# A nanobody against a Caldicellulosiruptor MarR regulator

The surface covered by this nanobody is a largely helical patch, with an adjoining loop, on a MarR-family transcriptional regulator from Caldicellulosiruptor. All structures and outcomes here are model predictions, untested by experiment.

Target: MELREKKIKLLKLLKEVSIKVRDALKYRGDDVEIPASHWMIMSVLDKNGEMKVGDLSNVLGLSNSTVSGILDKLEKLGYIERSRSTEDRRVVWVRTTQKFKDSLKKHFKEAEKQFENLLSKATEQEIDKIIEGFETLKNILDREQLEKF

Starting binder: QVQLVESVGGLVQPGDSLRLSCAASGPTRGVLGIAWFRQVPGKEREFVSHINLSDRTEYADSVEGRFTISRDSAKRTVYLQMNTLAPEDTAAYYCAALLLRRFPFGFGFDYGSWGQGTLVTVSS

Numbering runs sequentially along each chain, without an antibody scheme. On the target, W39, M40, V44, V59 and L60 offer nonpolar surface, interspersed with polar S43, K47 and N48. Each round makes replacements in the binder and compares the result with the baseline, the best design so far.

1. L32R+F107L alters the CDR1 leucine lying against target V59 and the CDR3 ring resting on target W39, M40 and S43. This form is predicted to grip the target far less tightly. No reliable pose emerges. Adding charge at one nonpolar contact and shrinking another could each be costly.

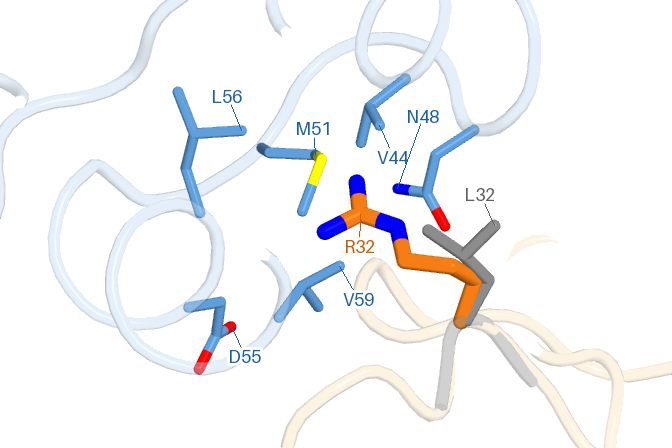
L32R is laid onto the earlier pose near target V44, N48 and V59, with the old side chain gray, the new one orange and target residues blue. Only one of the repeated predictions is pictured each time, with dashes for its possible hydrogen bonds; the description keeps to bonds found in a majority of the models.

2. R29Q changes a CDR1 arginine that touches target G61. What follows for predicted binding is essentially no net effect. Glutamine keeps that contact, which suggests that the positive charge is dispensable.

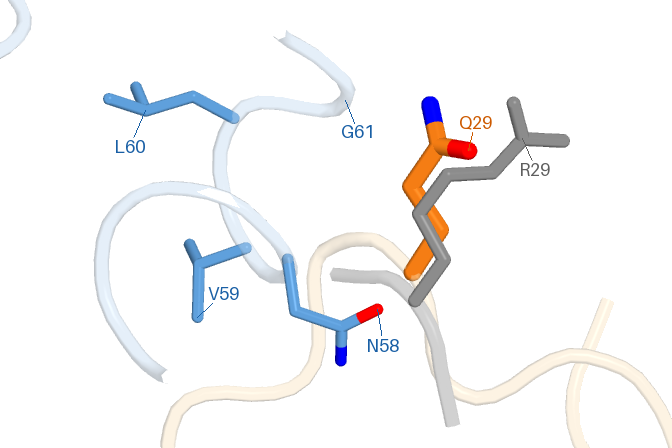
R29Q is shown beside target V59, L60 and G61.

3. N52P removes a CDR2 asparagine that sits against target N48 and hydrogen-bonds to its backbone. If tested, it should come out behind the baseline. Proline only grazes N48. Binder L53 and S54 form new hydrogen bonds to that residue, but these apparently do not make up for the lost amide or the constrained backbone.

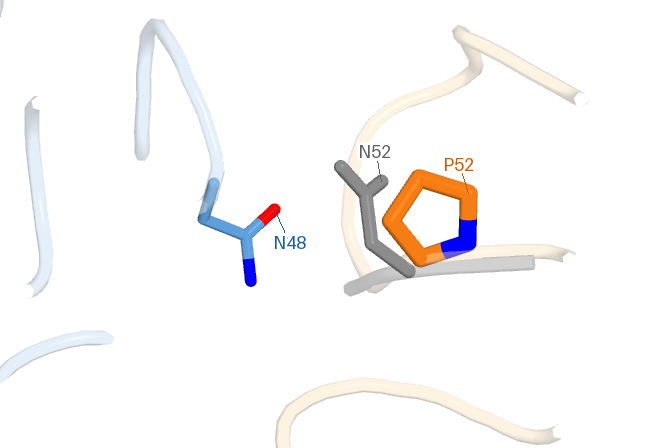
N52P is shown beside target N48.

4. V31R+F109E replaces a CDR1 valine that skims target V59 and a CDR3 ring spanning target S43, V44 and K47. The modelled grip is weaker. R31 merely brushes target D55, E109 finds no stable partner, and the binder shifts, gaining contacts at target N48, M51 and W93 while losing some at W39, M40 and V59. A carboxylate probably suits this partly nonpolar spot poorly, though either replacement could be responsible.

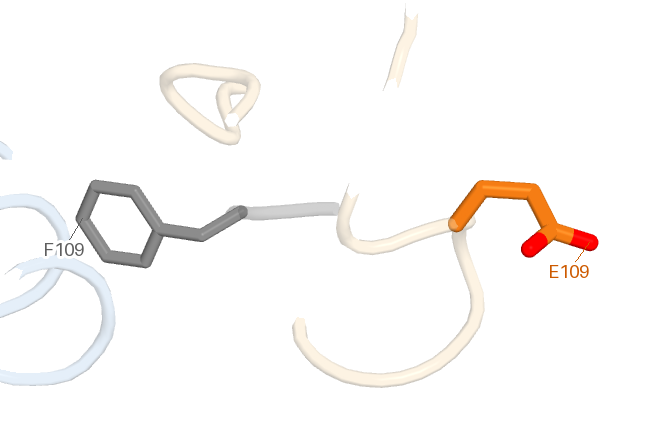
F109E is shown with the old binder laid onto the new pose and no target residue close enough to draw.

5. R29H+R102V changes the arginine at target G61 and a CDR3 arginine that lies on target M40 and hydrogen-bonds to the L60 backbone. What follows for predicted binding is severe impairment, with no dependable placement. Since position 29 accepts glutamine, suspicion falls on V102, whose short side chain cannot donate a hydrogen bond.

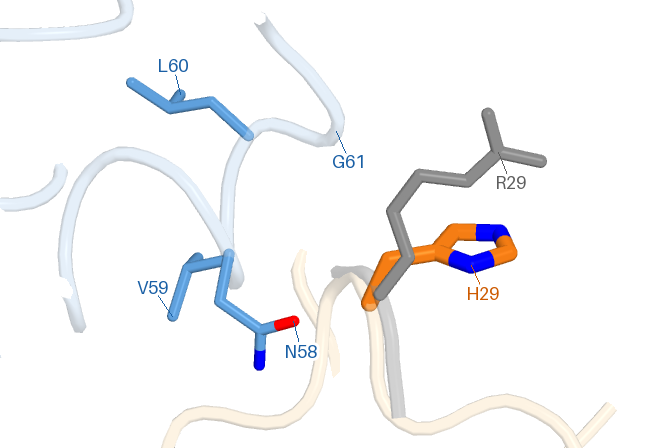
R29H is shown beside target V59, L60 and G61.

6. Y111E replaces a CDR3 tyrosine in only glancing contact with target Q145. It is expected to fall far behind the baseline, and the complex cannot be modelled with confidence. So faint a contact does not explain the loss; the ring may instead support the shape of CDR3.

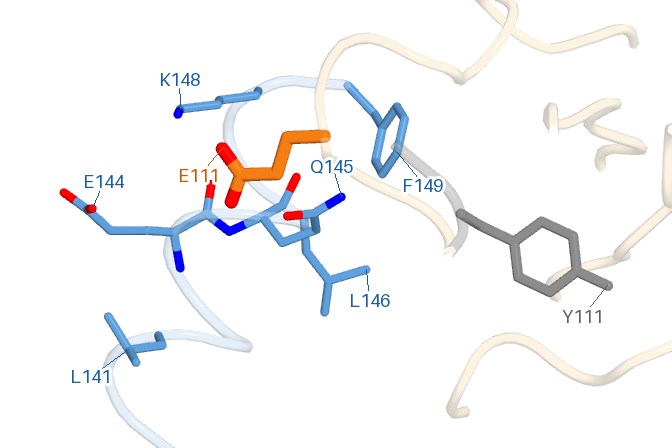
Y111E is laid onto the earlier pose near target E144, Q145 and F149.

7. R29P+F105N alters the arginine at target G61 and a CDR3 ring resting on target R22. This form is predicted to grip about as tightly as the baseline, which is retained. P29 just brushes target N58 and V59, and N105 grazes R22. Both original contacts appear peripheral.

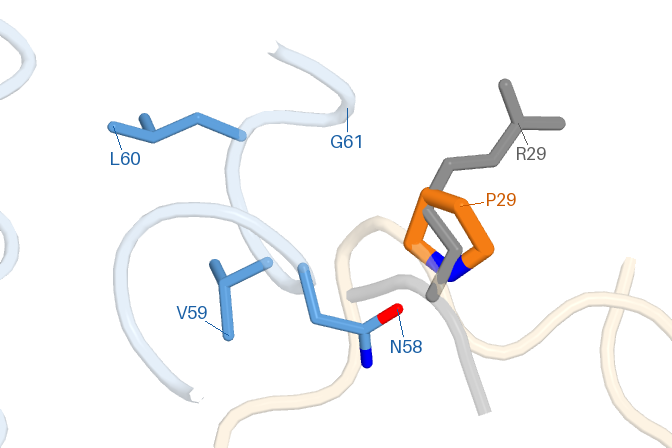
R29P is shown beside target N58, V59 and G61.

8. L100H replaces a CDR3 leucine nestled against target M40 and V44. What follows for computed binding is impairment. Histidine keeps M40 but loses V44, and binder R102 also leaves M40, although binder R56 gains contact with target W93. The polar ring is probably a poorer match than leucine for these greasy side chains.

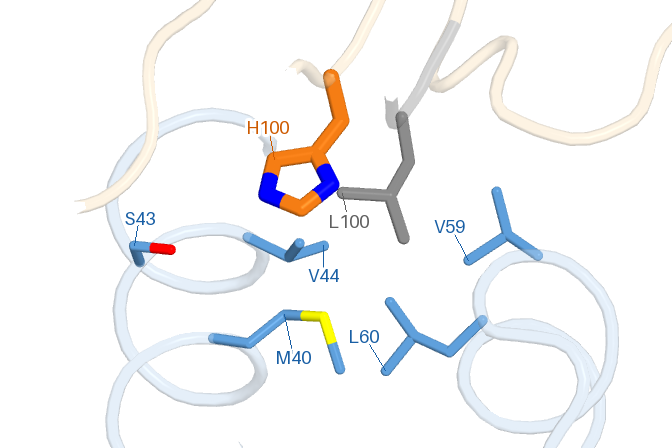
L100H is shown beside target M40, V44 and L60.

9. L53R+F107Y changes a CDR2 leucine loosely bordering target N48, M51, D55 and V59, and the ring on target W39, M40 and S43. If tested, the pair should trail the baseline. Yet R53 contacts V59 and forms a salt bridge with D55, while Y107 hydrogen-bonds to S43 and the W39 backbone, though it no longer packs against W39. The new bonds do not explain the decline; stripping water from polar groups may cost more than they return.

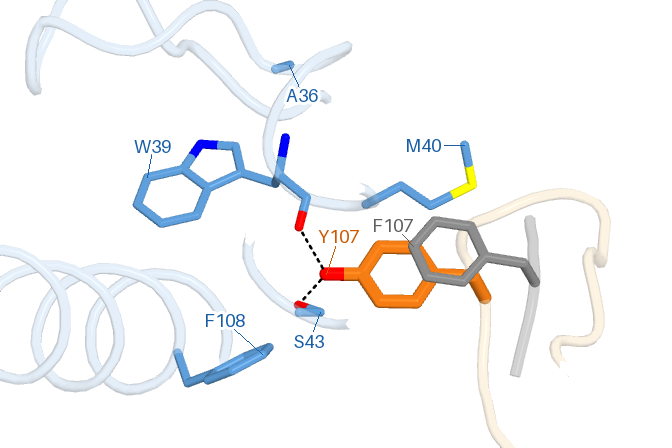
F107Y is shown beside target W39, M40 and S43.

10. R56F replaces a CDR2 arginine that only skims target N48 and E50. This form is predicted to grip more tightly, and it becomes the baseline. The ring settles on target G49 and E50. Glycine leaves the loop backbone exposed, plausibly offering a shelf for a flat side chain.

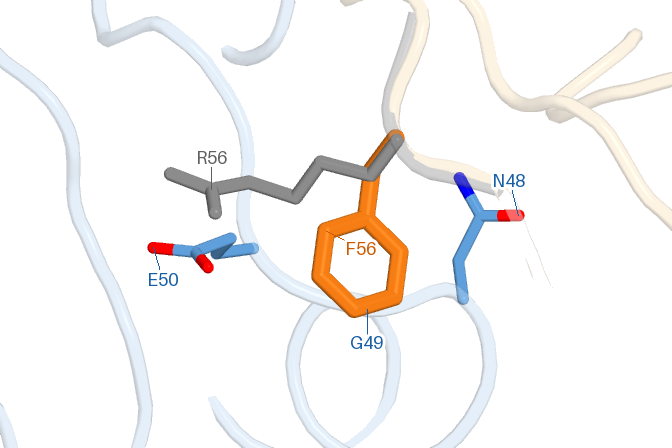
R56F is shown near target N48, G49 and E50, with the old binder laid onto the new pose.

11. S54L replaces a CDR2 serine that now nestles among target M51, K52 and W93, hydrogen-bonding to D55 and the K52 backbone. What follows for predicted binding is drastic impairment. No convincing pose remains, probably because leucine lacks the hydroxyl and crowds a small polar niche.

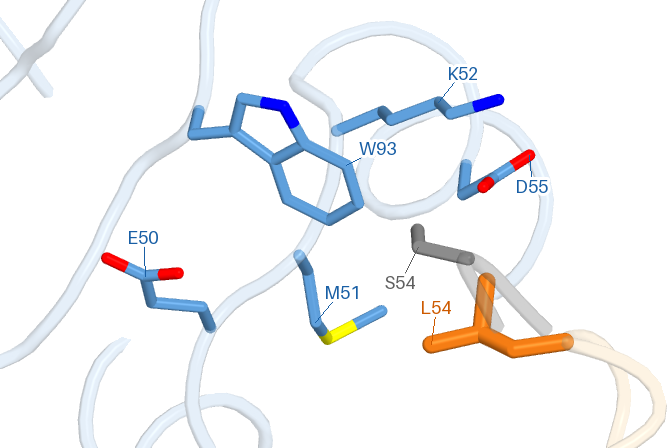
S54L is shown beside target M51, K52, D55 and W93.

12. S54L+L100F alters the same serine and the leucine that, in this baseline, rests on target V44. The pair should come out far behind, again without a reliable pose. S54L alone does as much, so little can be learned about F100 except that it offers no rescue.

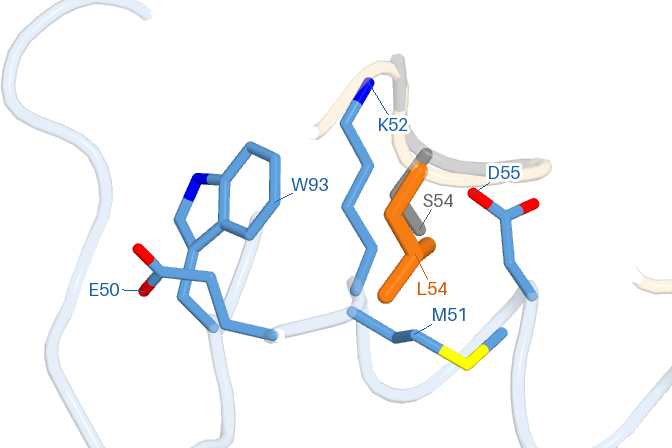
S54L is laid onto the earlier pose near target K52, D55 and W93.

13. F56R+F107L removes the rings on target G49 and E50 and on target W39, M40 and S43. This form is predicted to grip far less tightly. R56 barely reaches the loop, and L107 holds only M40. Binder F105 regains target R22, but binder H50 loses its hydrogen bond to target N48, and binder R102 leaves M40. Reversing round 10 presumably explains part of the loss, and leucine's smaller footprint may add to it.

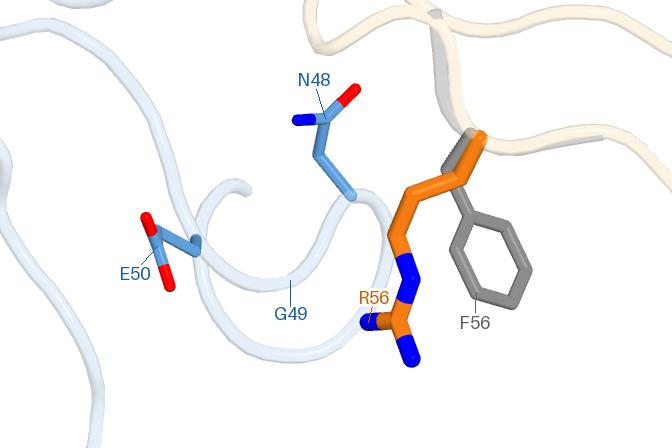
F56R is shown near target N48, G49 and E50, with the old binder laid onto the new pose.

14. R29S+S54G changes an arginine now without a lasting target contact and the serine bonded to target K52 and D55. What follows for modelled binding is severe impairment, with no settled placement. Given the earlier tolerance at position 29, G54 is the likelier cause. Glycine cannot crowd the niche, which points to the missing hydroxyl or added flexibility.

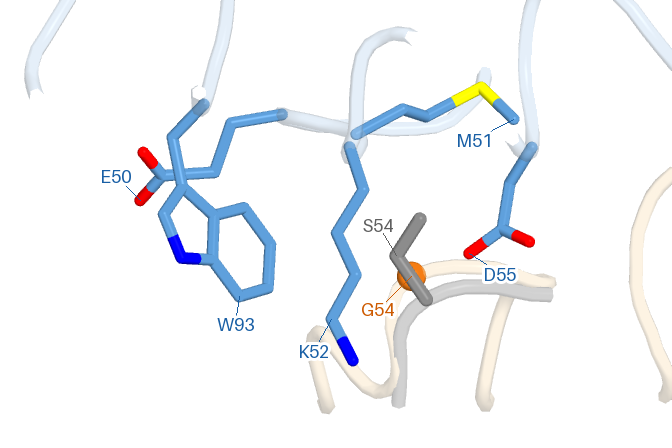
S54G is laid onto the earlier pose near target K52, D55 and W93.

15. L32A+S54G trims that serine along with the leucine that touches target V59 and bonds through its backbone to target N48. If tested, it should land far behind the baseline. The pose is again uncertain. Alanine offers less nonpolar surface, but its effect cannot be separated from that of G54.

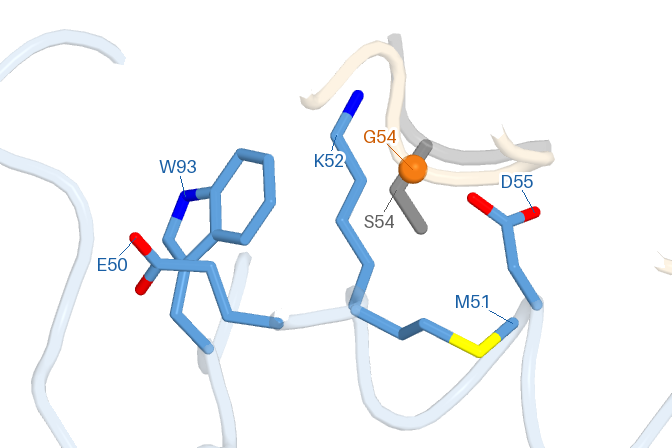
S54G is laid onto the earlier pose near target M51, K52 and D55.

16. L32Y+S54I enlarges the same two residues, at target V59 and in the niche by target K52 and D55. The predicted grip is far weaker, and no trustworthy pose is found. Isoleucine, like leucine and glycine, lacks serine's hydroxyl, so Y32 need not be at fault.

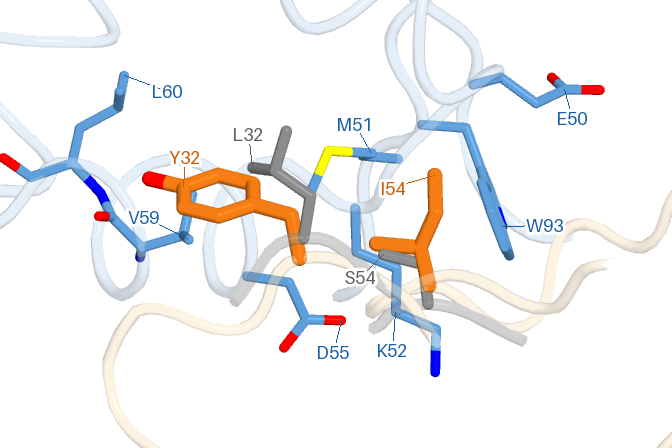
L32Y+S54I is laid onto the earlier pose near target K52, D55, V59 and W93.

17. F56L replaces the ring lying on target G49 and E50. What follows for computed binding is a steep decline, leaving the binder without a clear placement. Hydrophobicity alone seems insufficient. Even arginine, with its planar tip, allows a pose, so branched leucine may be the wrong shape for this shelf.

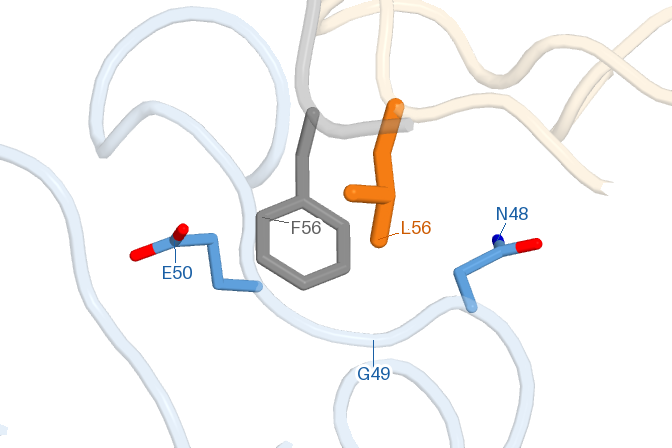
F56L is shown beside target N48, G49 and E50.

18. F107Y+F109V alters the CDR3 rings on target W39, M40 and S43 and on target S43, V44 and K47. It is predicted to come out ahead, and it becomes the baseline. Y107 keeps its three partners and adds hydrogen bonds to S43 and the W39 backbone. V109 touches S43 and K47, bonding to the latter through its own backbone. Binder L32 now reaches target V44, while binder H50 and L98 gain contacts with target N48. The smaller valine may allow closer seating, but neither replacement earns the credit alone, especially as Y107 also appears in round 9.

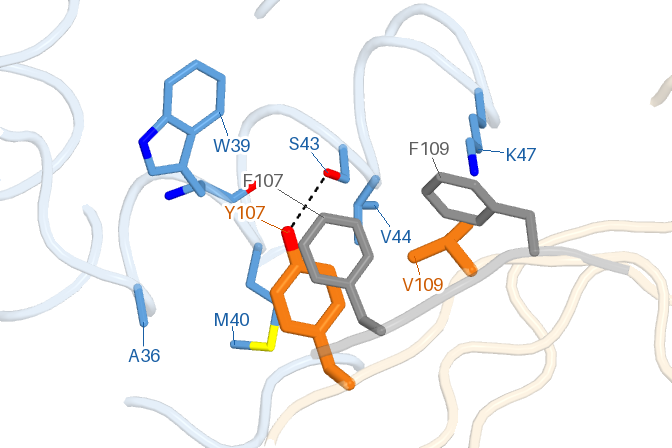
F107Y+F109V is shown beside target W39, M40, S43, V44 and K47.

The best design overall carries R56F+F107Y+F109V. It is predicted to bind far better than the starting nanobody, with moderate confidence in its modelled interface.

Final binder: QVQLVESVGGLVQPGDSLRLSCAASGPTRGVLGIAWFRQVPGKEREFVSHINLSDFTEYADSVEGRFTISRDSAKRTVYLQMNTLAPEDTAAYYCAALLLRRFPFGYGVDYGSWGQGTLVTVSS

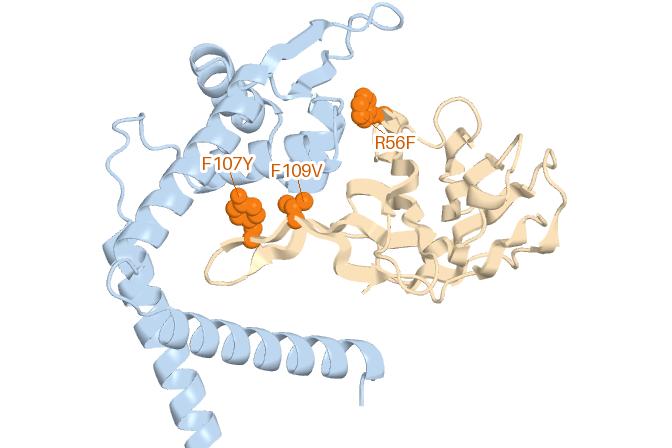
The final complex shows the target in pale blue, the binder in pale orange and the side chains that differ from the start as orange spheres.

The predictions favor a binder that grips the target's loop with CDR2 and covers the neighboring helical surface with CDR3. In CDR2, they prefer asparagine at 52 bonding to the backbone of target N48 and E50, serine at 54 bonding to target K52 and D55, and a flat aromatic ring at 56 over target G49 and E50. In CDR3, they prefer leucine at 100 on target M40 and, as a pair, tyrosine at 107 and valine at 109 along target W39 to K47. Binder L32 against target V44 and V59, and binder R102 bonded to target L60, also appear worth keeping, though neither is changed alone.

Binder position 29, and probably 105, allows more freedom. The predictions argue against proline at 52, losing the small hydroxyl side chain at 54, leucine at 56, histidine at 100 and glutamate in place of Y111. Less directly, they discourage leucine at 107 and new charges at 32, 53 or 109, even when a salt bridge is on offer.